# Design review: a minibinder against an Actinomycetota DUF3107 protein

The starting design was an 89-residue minibinder modelled against a DUF3107 domain-containing protein from Actinomycetota. It paired a short strand with a strand of the target and rested two helices on the neighbouring surface.

Target sequence: MEVKIGVRSVHRELVVETELTAEQVEEELGKSLSTDRGIFTLTDVKGRKVLIPISSLGFIEIGEEEARPVGFGGTL

Starting design: SNFGLDFDENKLTKEEIIYLGAVMVLPVDEKNGRFMLKDLRKAKRNLKKLRRLFDKLIKEEDDFIIRENAENVKIFIDFVDAELKKALQ

The predicted pose of the binder on its target:
Amino acid sequence: MEVKIGVRSVHRELVVETELTAEQVEEELGKSLSTDRGIFTLTDVKGRKVLIPISSLGFIEIGEEEARPVGFGGTL
Amino acid sequence: SNFGLDFDENKLTKEEIIYLGAVMVLPVDEKNGRFMLKDLRKAKRNLKKLRRLFDKLIKEEDDFIIRENAENVKIFIDFVDAELKKALQ
Repeated sequence: MEVKIGVRSVHRELVVETELTAEQVEEELGKSLSTDRGIFTLTDVKGRKVLIPISSLGFIEIGEEEARPVGFGGTL
Repeated sequence: SNFGLDFDENKLTKEEIIYLGAVMVLPVDEKNGRFMLKDLRKAKRNLKKLRRLFDKLIKEEDDFIIRENAENVKIFIDFVDAELKKALQ
């Protein structure tokens, strides 16, 4: 699944591929919003931690995981 | 962007500086963390370089919104630096 992240004052988008579901990504976002100095974290498909402070988060677009079942070896 | 990112301090725009500070990508060590310790020390050196860049940006920037964003990112850099120090102990 693809997550697109906009950083405040930055035109460049960050694109993160993750194995998390949309619900799991939303849960992580909610956790970060509820804490002082909240930091949004994701683990990408390569196992790397991506950390972004909520204060720098301009937007987040959560991609649909199964919008088109192409390249999955016949899983529908 | 990677853990231990290489960058040329003389070629970065203010947007690129803010991006580099606001987006931290760290490798996750699962079991055999020998590379993790080395990578953590490199990350700490790169954070020091980023802190210097942010100090300069904050000092020189006239736009209040850009300066405020840079100040917030510097707080985050200091937080990550403290967390990496714990991981190196």

The binder's M24 and L26 made backbone hydrogen bonds to target L51 and K49, respectively, while V25 lay against target R48 and V50. In the binder's first helix, E15, I18 and Y19 gathered around the target loop containing V10, H11 and R12. In its third helix, N69 hydrogen-bonded to target S9, F76 covered target I39, L51 and P53, and F79 also met target I39.

All structures and outcomes here were computed, not measured, so each verdict on binding is a prediction from a modelled interface. Every mutation was made in the binder, and each mutant was compared with its parent, the best design at that point.

## F3Y

F3Y was predicted to strengthen binding. Phenylalanine in this N-terminal loop had made no lasting contact, whereas tyrosine lay against target L14, V16, R48 and V50 and hydrogen-bonded to target D44. The added hydroxyl probably anchored the ring over this largely hydrophobic patch. The mutant became the parent.

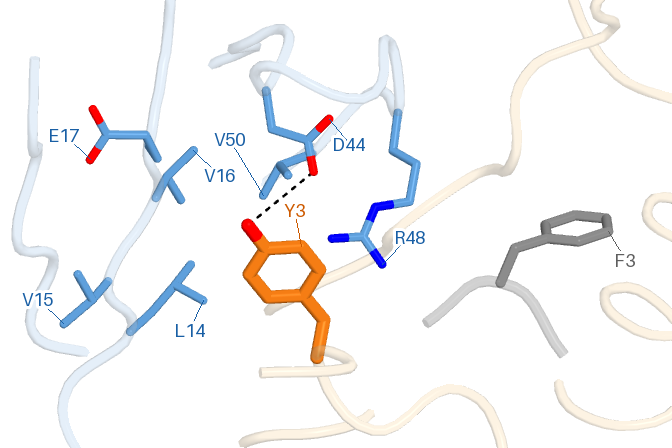
F3Y, with the old side chain in gray, the new one in orange, and target residues including L14, V16, D44, R48 and V50 in blue. Here and below, any dashes link polar atoms that lie close in one sampled model; the text goes by what most predictions agree on, which may be fewer bonds.

## V25L

With V25L, the modelled interaction got weaker, and the parent was kept. Valine had rested against target R48 from the middle of the binder's pairing strand. The mutant could not be placed reliably on the target. Leucine is longer and lacks valine's strand-favoring β-branch, so it may have fitted poorly between the paired residues.

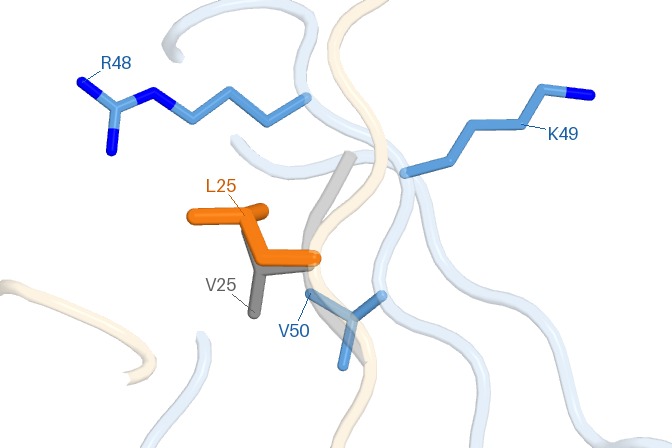
V25L beside target R48, K49 and V50.

## V23P

Predicted binding was far weaker for V23P, which was dropped. V23 had contacted target L14 from the loop just before the binder's strand, and no dependable bound arrangement emerged with proline. Proline restricts the backbone and removes its amide hydrogen, which could have distorted the approach to the strand pairing.

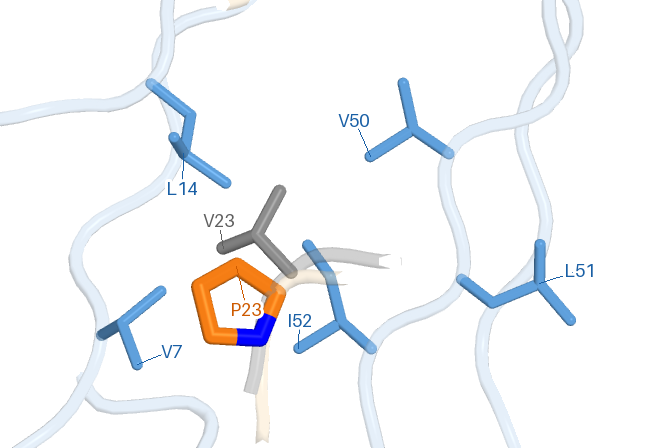
V23P among target V7, L14, V50, L51 and I52.

## Y19L/F76S

The Y19L/F76S mutant was expected to be a much weaker binder and was set aside. Y19 had lain against target V10, R12 and L14, and F76 against target I39, L51 and P53. The mutant's placement was uncertain. A small polar serine would cover the latter patch poorly, but the effects of the two mutations could not be separated.

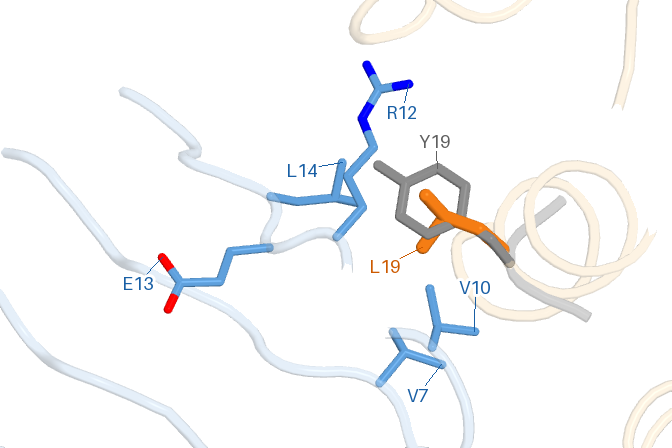
Y19L near target V7, V10, R12 and L14.

## Y19R

Y19R left predicted binding about the same, so tyrosine stayed. Arginine kept the contact with target V10 but not those with target R12 and L14, while binder V23 gained one with target I52. An aromatic ring was evidently not essential here, perhaps because arginine's long aliphatic stem supplied some of the same packing.

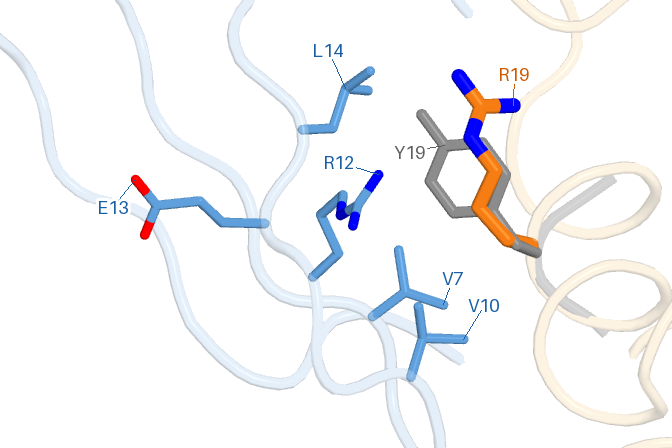
Y19R with target V7, V10, R12 and L14.

## S1L

S1L was predicted to weaken binding and was not kept. The terminal serine had grazed target R48, and leucine only brushed target R12. Nearby, binder Y3 lost its hydrogen bond to target D44 and its contact with target V50, suggesting that the larger residue unsettled the loop while adding little of its own.

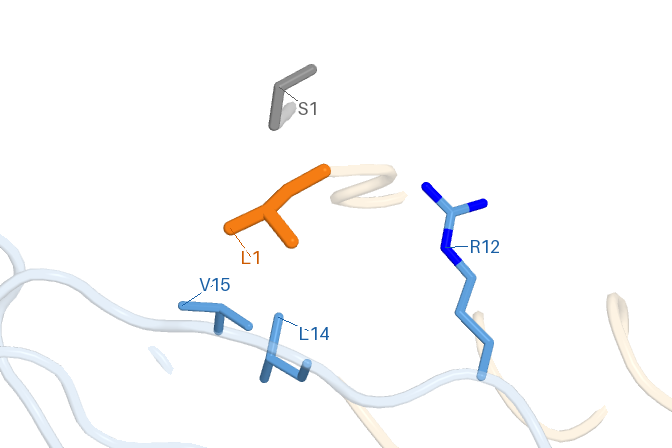
S1L alongside target R12, L14 and V15.

## N2Q

The modelled interaction was essentially unchanged by N2Q, and the parent stood. Asparagine in this loop had made only marginal contact with target R48, and glutamine made none that persisted. Lengthening an amide side chain at the rim of the interface appeared to matter little.

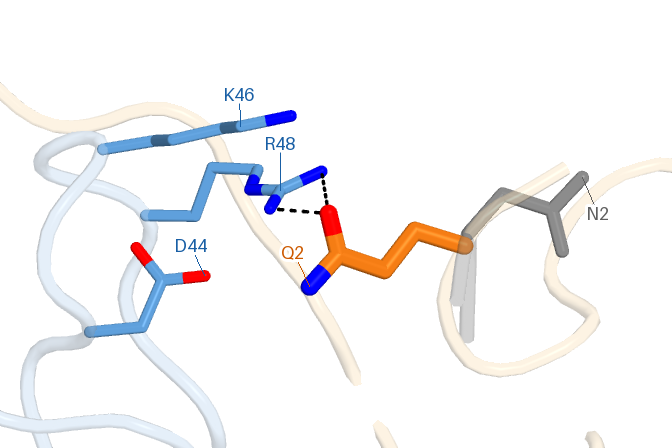
N2Q near target D44, K46 and R48.

## I66L

Predicted binding was stronger with I66L. Isoleucine in the third helix had no stable contact with the target, and leucine only just reached target S9, which hardly explains the gain. Leucine generally suits a helix better than isoleucine and may have steadied this part of the binder. F3Y/I66L became the parent.

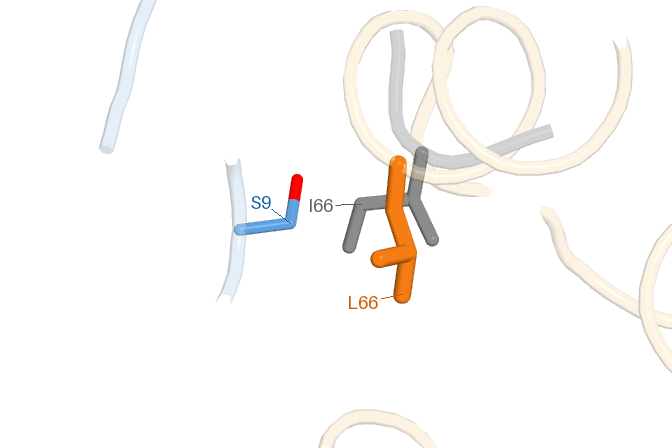
I66L next to target S9.

## Y19I/F76I

Y19I/F76I made the modelled interaction much weaker and was discarded. It replaced the rings facing target V10, R12 and L14 at one site and target I39, L51 and P53 at the other, and no reliable complex resulted. Keeping both positions hydrophobic was not enough. Lost reach or β-branching within the helices could have contributed at either site.

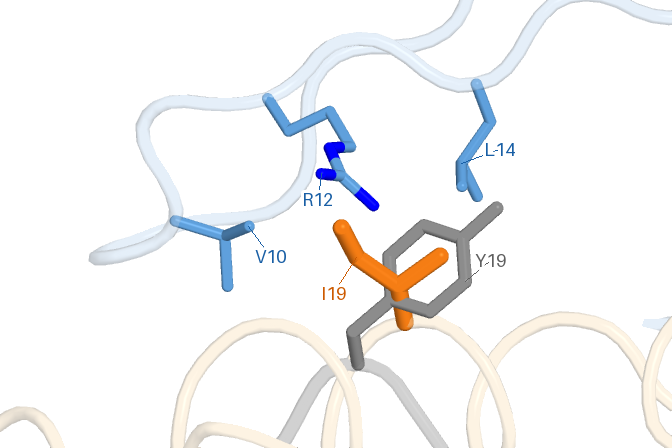
Y19I beside target V10, R12 and L14.

## F79W

The F79W mutant was expected to be a weaker binder, so phenylalanine was retained. Both rings contacted target R37 and I39 from the third helix. With tryptophan, however, binder S1 lost a backbone hydrogen bond to target R48, and Y3 lost its bond to target D44. The larger ring found no new partner and may have shifted how the binder sat.

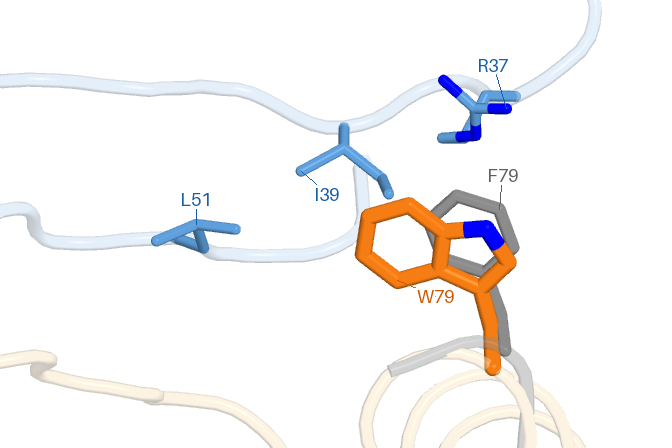
F79W with target R37, I39 and L51.

## A22E

A22E was predicted to weaken binding greatly and went no further. Alanine in the first helix had sat in light contact with target V7, L51, I52, P53 and S56, and the mutant had no trustworthy position on the target. This mostly nonpolar recess probably offered neither room for glutamate nor a partner for its charge.

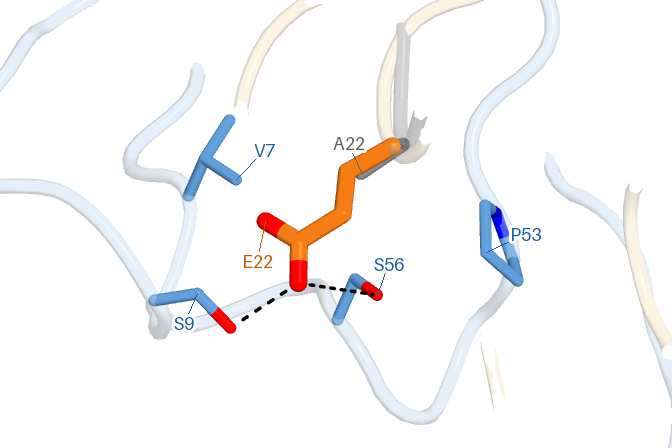
A22E among target V7, S9, P53 and S56.

## F7D/Y19W

For F7D/Y19W, predicted binding was far weaker, and neither mutation was kept. Loop residue F7 had no persistent target contact, while Y19 had met target V10, R12 and L14. The mutant's binding mode was unresolved. Aspartate might have disrupted the binder's own packing, or tryptophan might have crowded the target loop, but neither was tested alone.

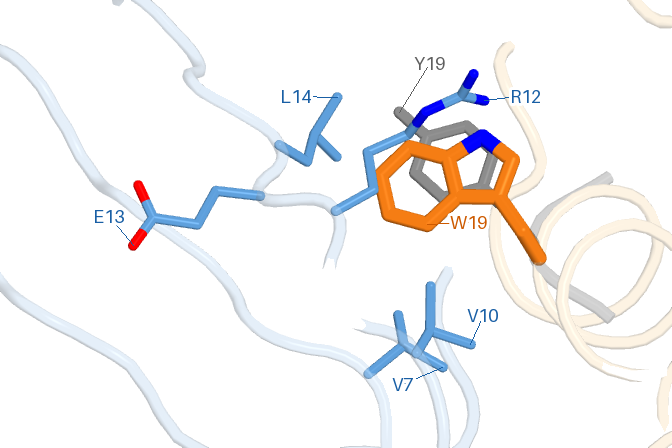
Y19W near target V7, V10, R12 and L14.

## G4I/E16D

The modelled interaction got weaker with G4I/E16D, leaving the parent in place. Neither the loop position nor the helix position engaged the target steadily, before or after. Binder M24 and F35 gained packing against target L51 and K49, respectively, but the hydrogen bonds from S1 to target R48 and from Y3 to target D44 disappeared, as did Y3's contact with target L14. Replacing a flexible glycine beside Y3 could have strained the loop, although E16D may also have contributed.

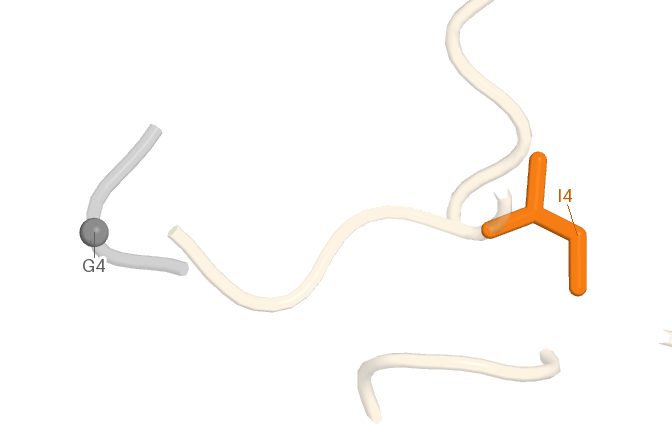
G4I, with no target residue close enough to be drawn.

## A22I/I65Y

A22I/I65Y was expected to give a far weaker binder and was rejected. Isoleucine pressed against target V7 and S56, which alanine had only skimmed, while position 65 in the third helix remained without stable contact. Binder M24 gained packing with target L51, and Y3 lost it with target R48. Crowding at position 22 would agree with the A22E result, though an effect of I65Y could not be excluded.

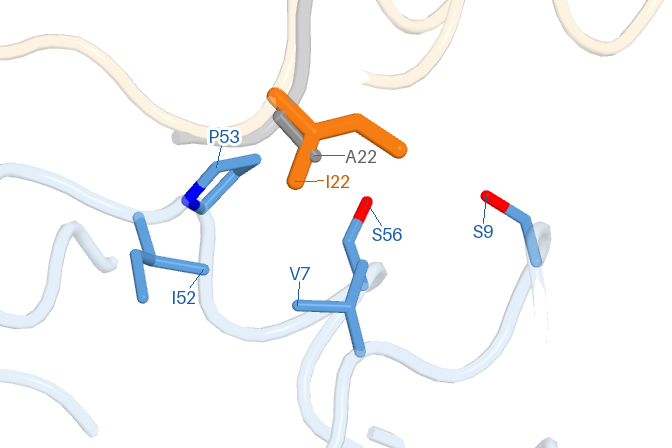
A22I amid target V7, S9, I52, P53 and S56.

## N69V

N69V made little difference to predicted binding and was not adopted. In the third helix, asparagine's hydrogen bond to target S9 gave way to valine packing against the same residue, and binder Y19 lost contact with target L14. The hydrogen bond therefore seemed replaceable.

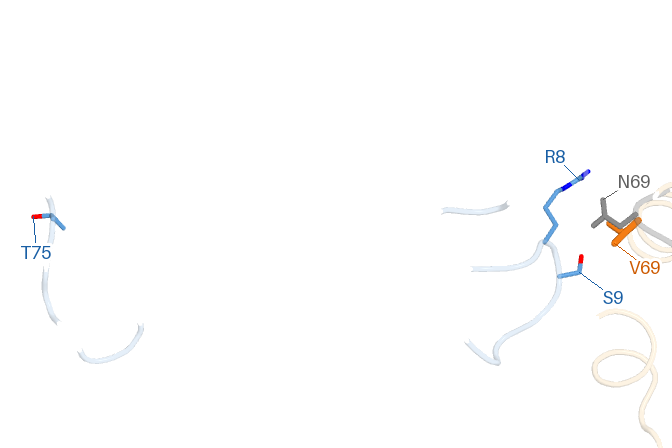
N69V beside target R8, S9 and T75.

## K74D/I75Y

With K74D/I75Y, the modelled interaction got stronger. Neither original residue in the third helix had engaged the target consistently, and D74 did not either, but Y75 lay against target R37 and hydrogen-bonded to it. Binder Y19, M24 and F35 gained packing with target V7, L51 and K49, respectively, while Y3 lost contact with target R48 and N69 lost its bond to target S9.

Tyrosine suits arginine because it offers both a flat ring and a hydrogen-bonding hydroxyl. That was a plausible source of the gain, but no mutant separated it from the charge reversal at position 74. Both mutations joined F3Y and I66L in the parent.

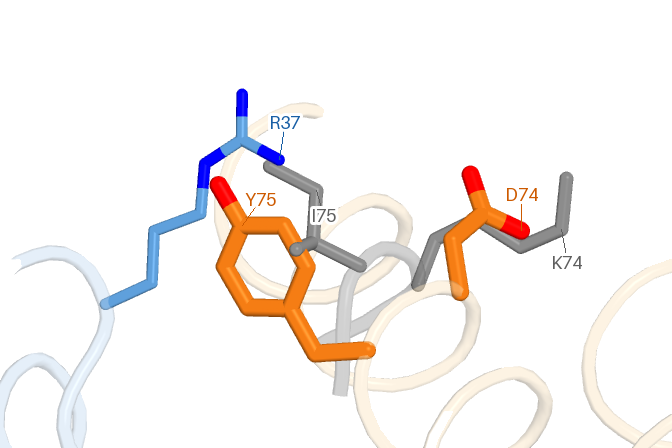
K74D/I75Y with target R37.

## Y3L/F76V

Y3L/F76V was predicted to weaken binding sharply, and the parent was kept. Y3 had covered target L14, V16 and V50 and bonded to target D44, while F76 had spanned target I39, L51 and P53. The mutant yielded no convincing complex. Both replacements were smaller and leucine had no hydroxyl, so either site or both may have suffered.

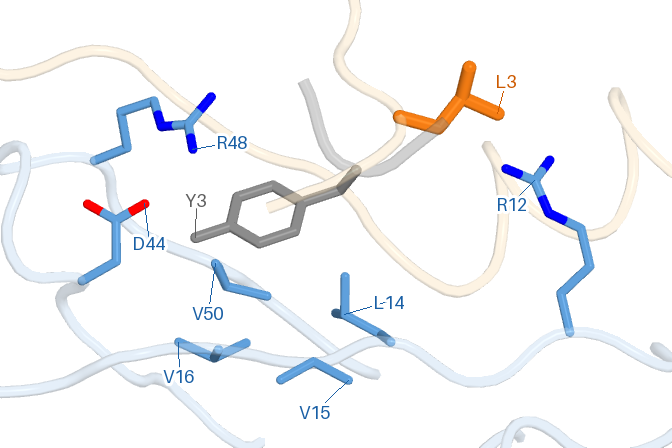
Y3L near target R12, L14, V16, D44, R48 and V50.

## Y3L/I18L

Predicted binding was much weaker for Y3L/I18L, which was also dropped. L3 held none of tyrosine's contacts, and L18 only grazed target S9 and V10, whereas isoleucine had packed against target V10. Binder E15 lost packing and a hydrogen bond with target H11, and binder E68 lost a salt bridge to target R8. Given the F3Y result, removing tyrosine probably mattered, but the first helix appeared to loosen as well.

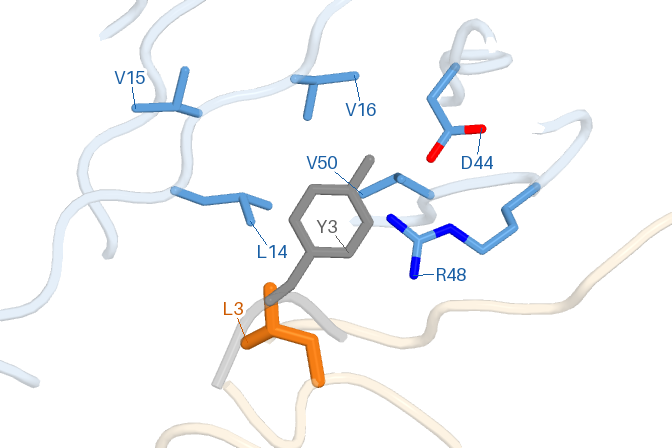
Y3L alongside target L14, V16, D44, R48 and V50.

## V25I

V25I made the modelled interaction far weaker, so valine remained. Isoleucine met the same target residues, R48 and V50. Although binder Y3 regained contact with target R48, it lost its bond to target D44, S1 lost its backbone bond to target R48, and F76 lost contact with target I39. Since isoleucine kept the β-branch, extra bulk was the likelier explanation for both this result and V25L.

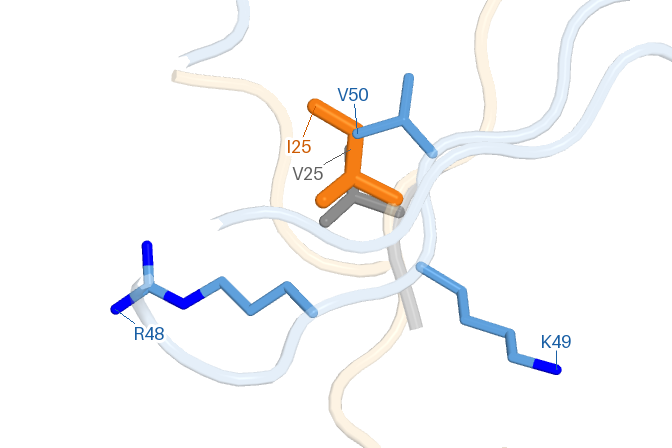
V25I beside target R48, K49 and V50.

## The final design and what the target wants

The best design carried F3Y/I66L/K74D/I75Y. It was expected to be a far stronger binder than the starting design, and its interface was modelled with confidence.

Final design: SNYGLDFDENKLTKEEIIYLGAVMVLPVDEKNGRFMLKDLRKAKRNLKKLRRLFDKLIKEEDDFILRENAENVDYFIDFVDAELKKALQ

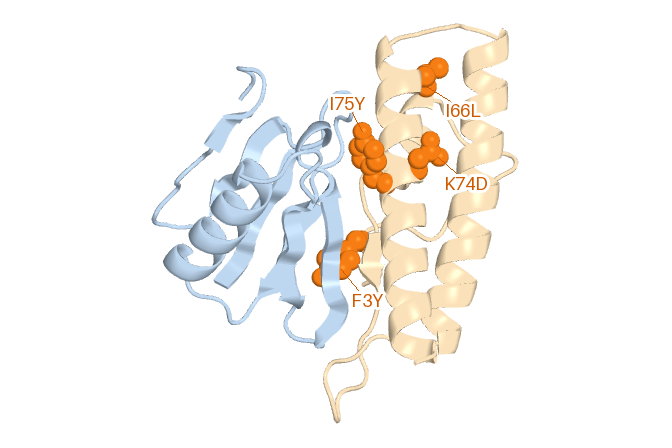
The final complex, with the target in pale blue, the binder in pale orange, and side chains that differ from the start as orange spheres.

The predictions favored a binder that paired its backbone with target K49 and L51 through M24 and L26, with compact side chains nearby. Valine suited position 25, where even one extra carbon was costly, and alanine suited the recess at position 22. Proline at 23 and glutamate at 22 were strongly disfavored, and added bulk at 22 was suspect.

Around that core, the models favored aromatic rings. The clearest case was tyrosine at position 3, covering target L14, V16 and V50 while bonding to target D44. Phenylalanine at 76 appeared well matched to target I39, L51 and P53, although it was only replaced in double mutants. Tyrosine at 75, introduced together with K74D, engaged target R37, and position 79 did better with phenylalanine than tryptophan.

E15, I18 and Y19 held the target loop around V10, and in the final model E68 paired with target R8 while N72 bonded to target S55 and S56. Leucine was preferred to isoleucine at 66 despite little contact, and N2Q, Y19R and N69V were tolerated. Several mutants with weaker predicted binding lost the bond between Y3 and target D44 through mutations elsewhere, so the predictions favored changes that left this N-terminal anchor in place.